Designing a minibinder against the ECs1072 family phage-associated protein

The surface this binder covers on the ECs1072 family phage-associated protein, from Enterobacterales, is built from helices and their neighbouring loops. It mixes aromatic rings and glycines with polar and charged side chains.

Target sequence: MEISLSKYYGLFTNTYNNVLKTLKLEAHEISWRSDKQNYLSERTLNIFKLDLLLFGYKQENDPHRLILKGKNALVSYLVNNKKIPFGDAKNITLADALILLSGELRELKVSDEIMSQLKQGDFNFNDYHSLEFVFQYPGYQDDEWDPDLWDKRLLK

Starting minibinder, 91 residues: SEKEAEIKRAFDIAAALKKIRDDESASDEKIFQSAVKIVKDNPEVFFPDESVEEGLQRMRDLYREKGVSARSIIMQYVRRPFLVIYEVESQ

Predicted structure:
């Protein structure tokens, strides 16, 4: 399946809005070229990468979504690829899933074309090193992630 | 095709907003007024579910009442034309 750059942008923006809502941030509170803009873009990118990883996994292993829809794809991935017992994987939080998958997500390369599209839409992915800035926000919360988003938008 | 024309128009709107945002020589007020003109001229993209007057007032309130910089306002508004492209391509 070929996914257009504008579809990637729409998917990213939807997740970004979920992140803002979960963190109780209004769009006007985020200044252009600010550290806050960069942090929220990077926070969203990790969830976007999770969706990208799981969408590829679903296309390979259950293209008709008879079993691996929604969070089931994450559960299956953790059981089969990280050897997590099913009972533990079934109830996993987004935060814990991102911990377990941090290596895979770090190695997953989002194409330069997609990243360029996101930057044109005013998301900002800069390097930053302040630990105090990182502590300003809570860890990942489940409401930041809609596990059905990509299937609802990409599968007709 | 009709879809290709609609996508091109949305891309051109986004490019125009980014050009205004990135003009380092322009004052914040000049950037804001230029952004208002682009948004006002394309109400179907920016205000599909409300009157143009209500939408523009909300945009002015961000700038004048909440003190949001013109470039930060453009950051929010540039997302609309890209979302239109996404919606058109999903049809």

The binder lays its fourth helix across this surface, with further contacts from helices 1 and 3. Every structure and every verdict on binding here is computed, not measured. Each round makes one substitution in the incumbent, the best design so far, and is judged against it.

We begin in helix 1, where the binder's K18 lies against target Q120 and hydrogen bonds to it. What does K18L do?

Prediction: The substitution is expected to be severely damaging, and the binder no longer has a reliable placement. Leucine's side chain cannot hydrogen bond, so it is probably a poor partner for this glutamine.

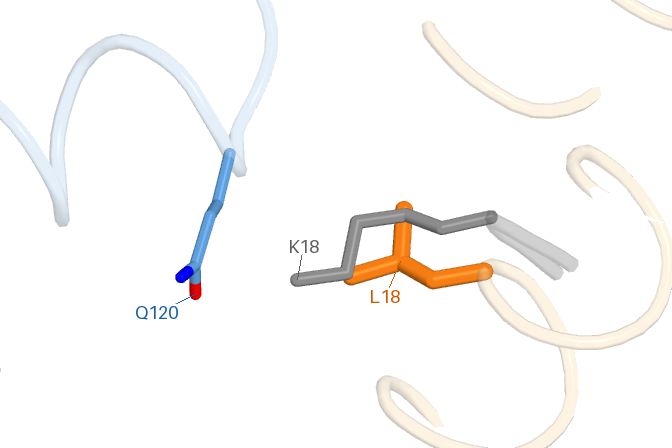
Binder K18L beside target Q120, with the old side chain gray, the new one orange and the target blue. Dashes in these pictures mark polar contacts in a single prediction; some don't hold up in repeat predictions, and the text doesn't count them.

In helix 4, the binder's R79 rests against target Y9, Y16 and F123. How does R79I fare among these rings?

Prediction: It is predicted to be very damaging, leaving the bound arrangement uncertain. Arginine's long reach and flat, charged tip plausibly suit aromatic rings in a way that short, branched isoleucine cannot copy.

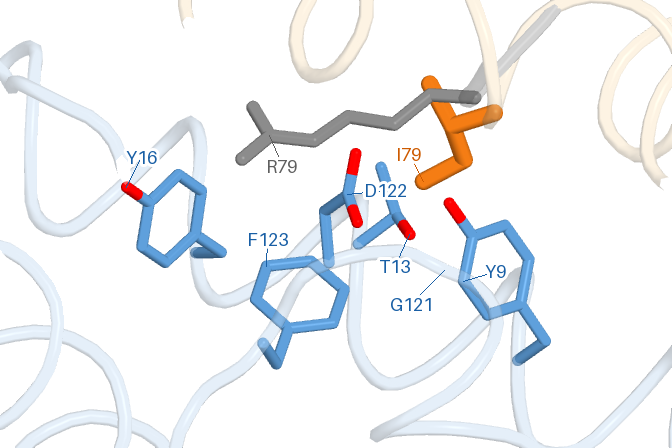
R79I laid onto the earlier design's pose, with target Y9, Y16 and F123.

One turn away, the binder's M75 nestles among target I30, W32, Q37 and D122. What follows from M75K?

Prediction: Heavy damage is expected, and no convincing complex emerges. Although target D122 is acidic, tucking a charge beside I30 and W32 likely costs more than it returns.

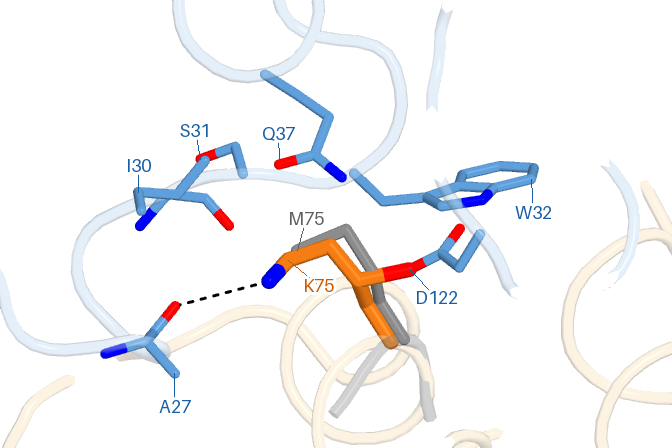
M75K among target I30, W32, Q37 and D122.

What about M75R, which offers those same neighbours of the methionine an arginine?

Prediction: This too is predicted to be severely damaging, with no dependable docking. Together, the two results suggest that the site prefers a flexible, uncharged side chain.

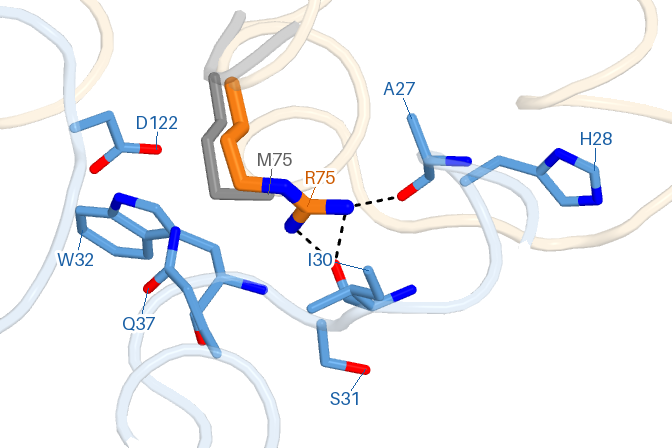
M75R with target I30, W32, Q37 and D122.

Farther along helix 4, the binder's Y86 touches target S6, K7, G10 and R153, and hydrogen bonds to that arginine. What would you expect of Y86P?

Prediction: Proline is predicted to be highly damaging, and the binder's position becomes unclear. It lacks both tyrosine's hydroxyl and a backbone amide hydrogen, so it may disturb the helix as well as give up the bond.

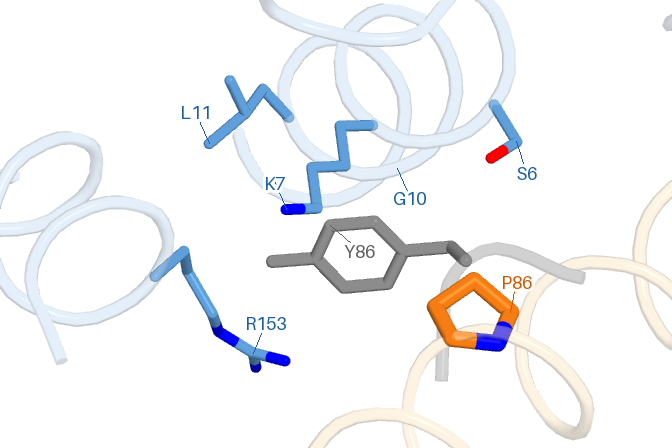
Y86P laid onto the earlier design's pose, with target S6, K7, G10 and R153.

The binder's V68 sits in a loop and only grazes target H28. How does V68Y compare?

Prediction: It is predicted to be damaging, though less so than the preceding substitutions. No trustworthy complex is available to explain why, but the larger ring may crowd the loop.

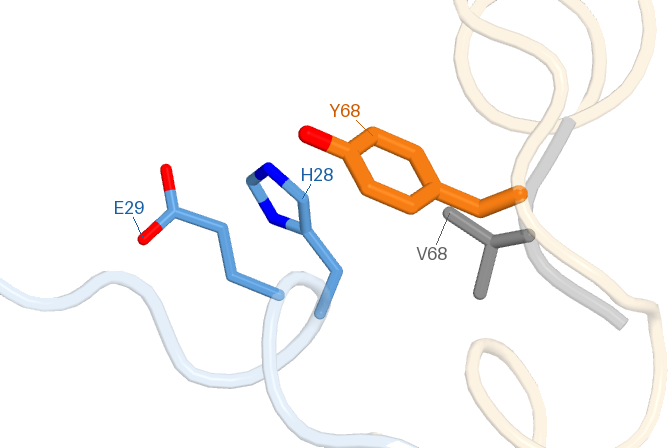
V68Y near target H28 and E29.

Return to the binder's Y86, which spans target S6, K7, G10 and R153. What happens with the smaller ring of Y86H?

Prediction: The change is expected to be damaging. Histidine still meets target K7 and G10 and hydrogen bonds to R153, but no longer fits closely against S6 or R153. The hydrogen bond alone seems insufficient.

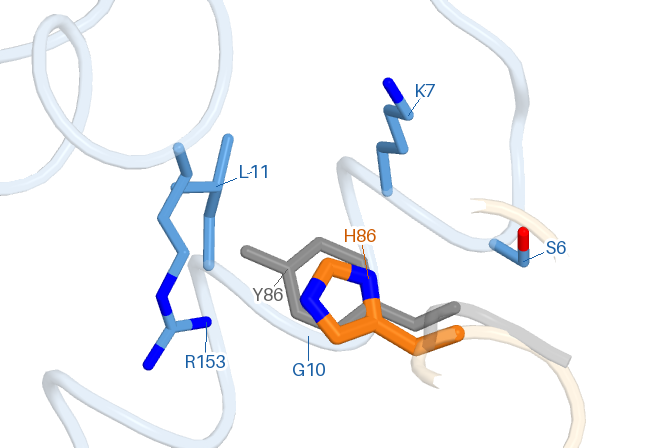
Y86H with target S6, K7, G10 and R153.

In helix 4, the binder's R71 leans on target W32. What does R71L make of this tryptophan?

Prediction: Leucine is predicted to be very damaging, and the binder finds no settled position. A positive charge can interact favourably with an indole ring, which may be what a plain hydrocarbon misses.

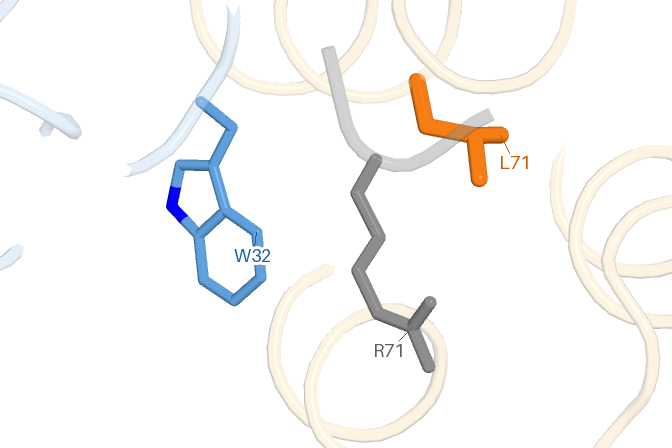
R71L laid onto the earlier design's pose, beside target W32.

And if valine replaces the arginine against target W32, as R71V?

Prediction: Severe damage is again expected, with the docking unresolved. Both replacements are shorter and uncharged, so we cannot separate the loss of reach from the loss of charge.

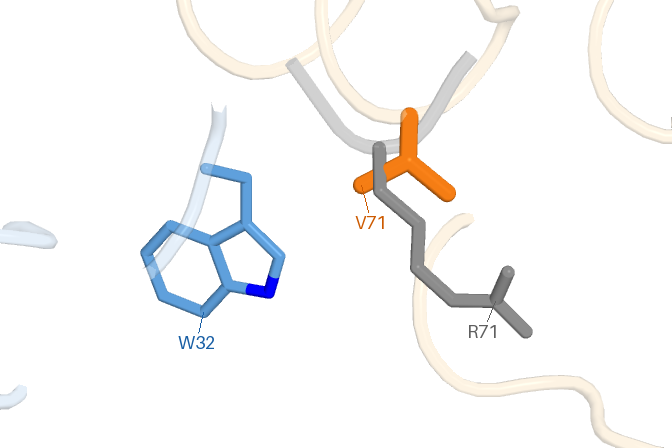
R71V beside target W32.

Back in helix 1, the binder's F11 makes only glancing contact with target Q120. What does the added hydroxyl of F11Y do?

Prediction: It is predicted to be strongly advantageous, and this design becomes the incumbent. Y11 hydrogen bonds to target Q117, probably turning a marginal position into a polar anchor while keeping the ring. Elsewhere, binder L83 gains contact with target Y9, while binder R79 and Y86 lose their packing against target Y16 and R153, respectively.

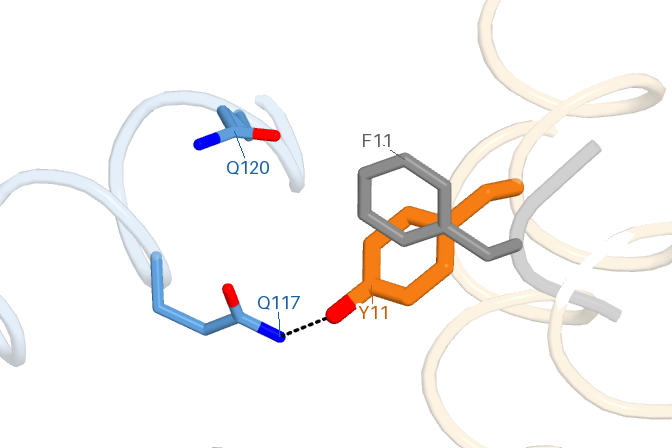
F11Y with target Q117 and Q120.

With Y11 carried forward, consider the binder's R21 in helix 1, which lies against target W32 and forms a salt bridge with D122. How does R21Y fare?

Prediction: The swap is predicted to be highly damaging and yields no credible bound arrangement. Tyrosine could in principle meet the tryptophan, but it cannot form the salt bridge, which is the likely loss.

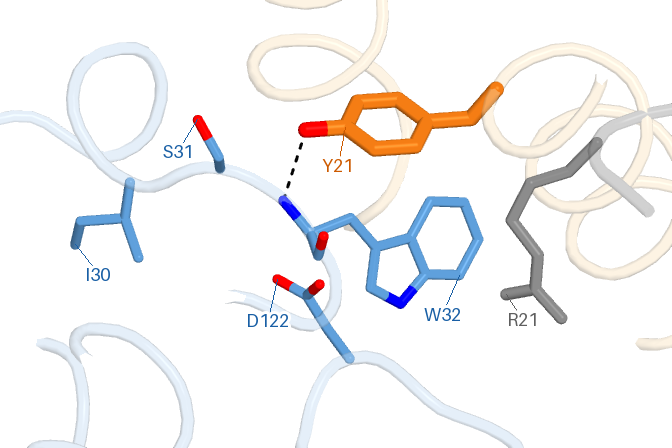
R21Y near target I30, S31, W32 and D122.

In the incumbent, binder R79 contacts target Y9 and F123 and hydrogen bonds to the backbone of G121 and D122. What comes of R79Y?

Prediction: Like isoleucine, tyrosine is expected to be severely damaging, with the binder's placement in doubt. Neither can offer arginine's spread of hydrogen bond donors, which suggests that nonpolar contact is only part of this residue's job.

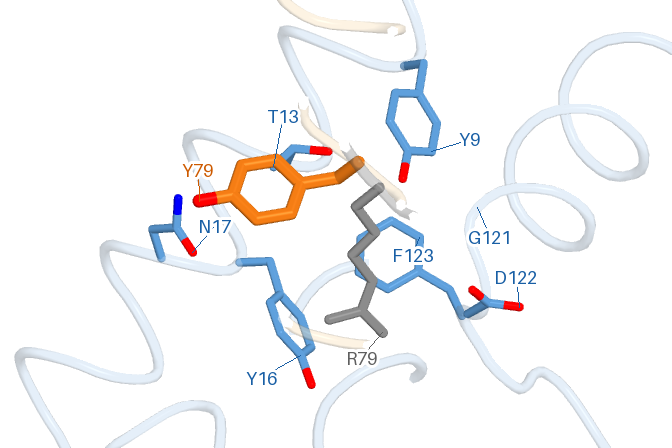
R79Y with target Y9, G121, D122 and F123.

The binder's Y86 now touches target S6 and K7 and hydrogen bonds to R153. Where does Y86D take us?

Prediction: Aspartate is predicted to be advantageous, and it joins Y11 in the new incumbent. D86 sits against target S6 and forms a salt bridge with R153. Binder S90 also gains a hydrogen bond to target K7, and binder R79 regains target Y16. Near a lysine and an arginine, complementary charge appears to be worth more than a large ring.

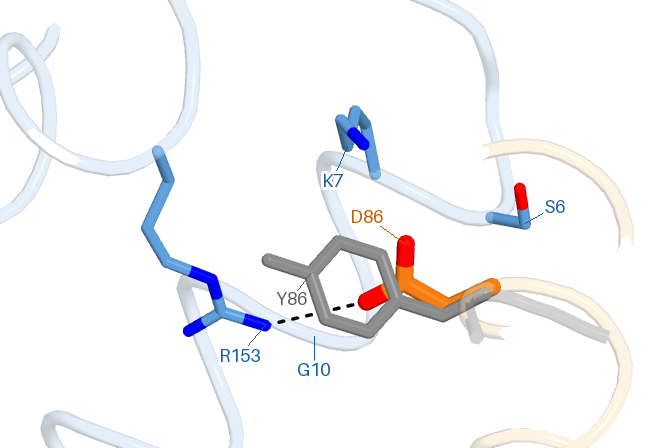
Y86D with target S6, K7, G10 and R153.

The binder's F82, in helix 4, fits among target Y9, Q117, Q120 and G121. What is the effect of F82V?

Prediction: It is expected to be very damaging. Valine keeps only target Y9. Binder Y11 loses its bond to target Q117, binder K66 leaves target H28, and binder S72 loses its bond to the backbone of target W32. Meanwhile, binder Q76 gains hydrogen bonds to target E26 and the backbone of A27 and H28. Such scattered changes suggest that the ring helps seat the whole binder.

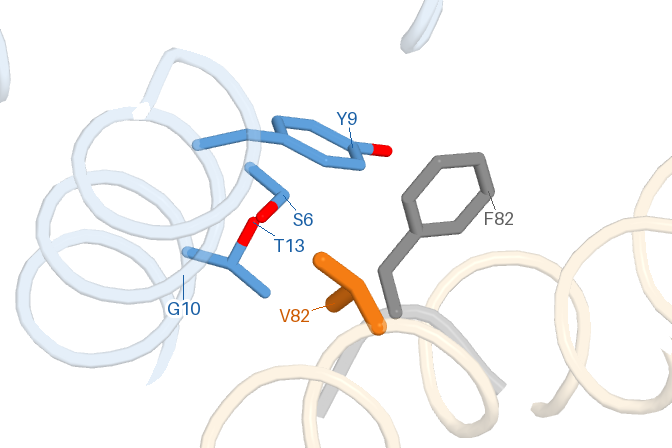
F82V with the old binder laid onto the new pose, near target S6, Y9, G10 and T13.

The binder's G67 lies in a loop and has no lasting contact with the target. What does G67K change?

Prediction: Lysine is predicted to be tolerated, performing about as well as glycine, so the incumbent keeps G67. The new side chain finds no regular partner either, and presumably faces solvent.

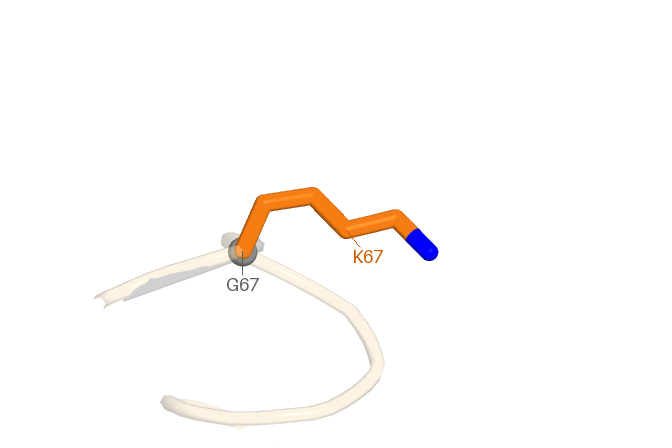
G67K, with no target residue close enough to be drawn.

The binder's D86 touches target S6 and pairs with the charge of R153. How does D86F compare?

Prediction: Phenylalanine is predicted to be severely damaging. It covers target S6, K7 and G10, but the salt bridge is gone, as are the contacts of binder S90 with target K7 and binder R79 with target Y16. Covering this patch apparently cannot replace a polar interaction with R153.

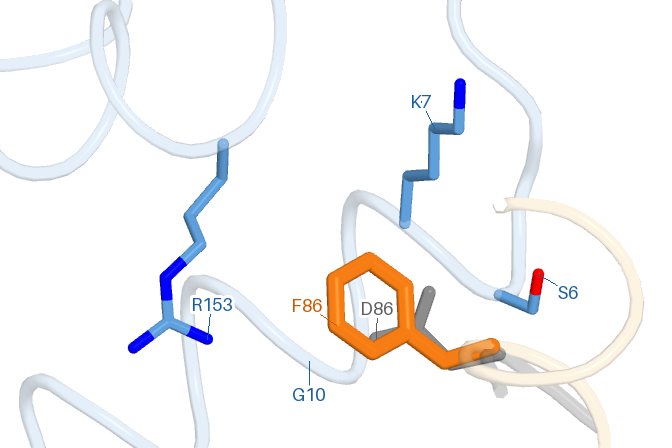
D86F with target S6, K7, G10 and R153.

The best design overall carries F11Y and Y86D. It is predicted to bind far better than the starting design, and its interface is modelled with confidence.

Final sequence: SEKEAEIKRAYDIAAALKKIRDDESASDEKIFQSAVKIVKDNPEVFFPDESVEEGLQRMRDLYREKGVSARSIIMQYVRRPFLVIDEVESQ

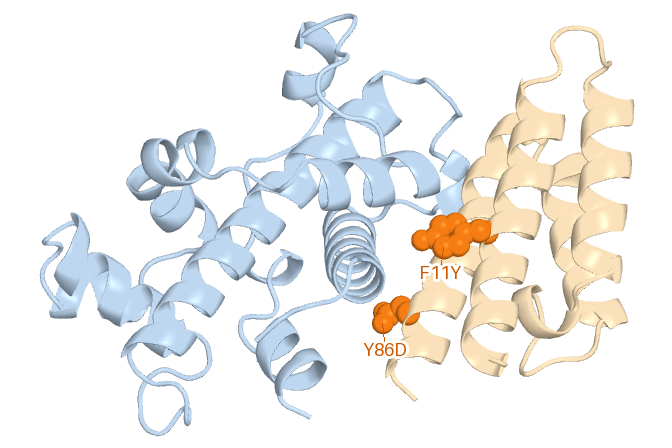
The whole final complex, with the target pale blue, the binder pale orange and the side chains changed by F11Y and Y86D as orange spheres.

So what does this target want from a binder? The predictions favor an interface carried by helix 4, with arginine at 71 against target W32, methionine at 75 beside target I30 and W32, and arginine at 79 reaching both the target's aromatic rings and its backbone at G121 and D122. They favor a large ring at 82 among target Y9, Q117 and Q120. At 86, they favor a side chain that both touches target S6 and bonds to R153, with aspartate the best of those tried. From helix 1, the preferred support is polar: tyrosine at 11 for target Q117, lysine at 18 for target Q120 and arginine at 21 for target D122.

The same predictions argue against trading the binder's basic residues at 18, 21, 71 and 79 for aliphatic or aromatic ones like those tried. They also disfavor a positive charge at 75, a bulky ring at 68, a small side chain at 82, and proline, histidine or phenylalanine at 86.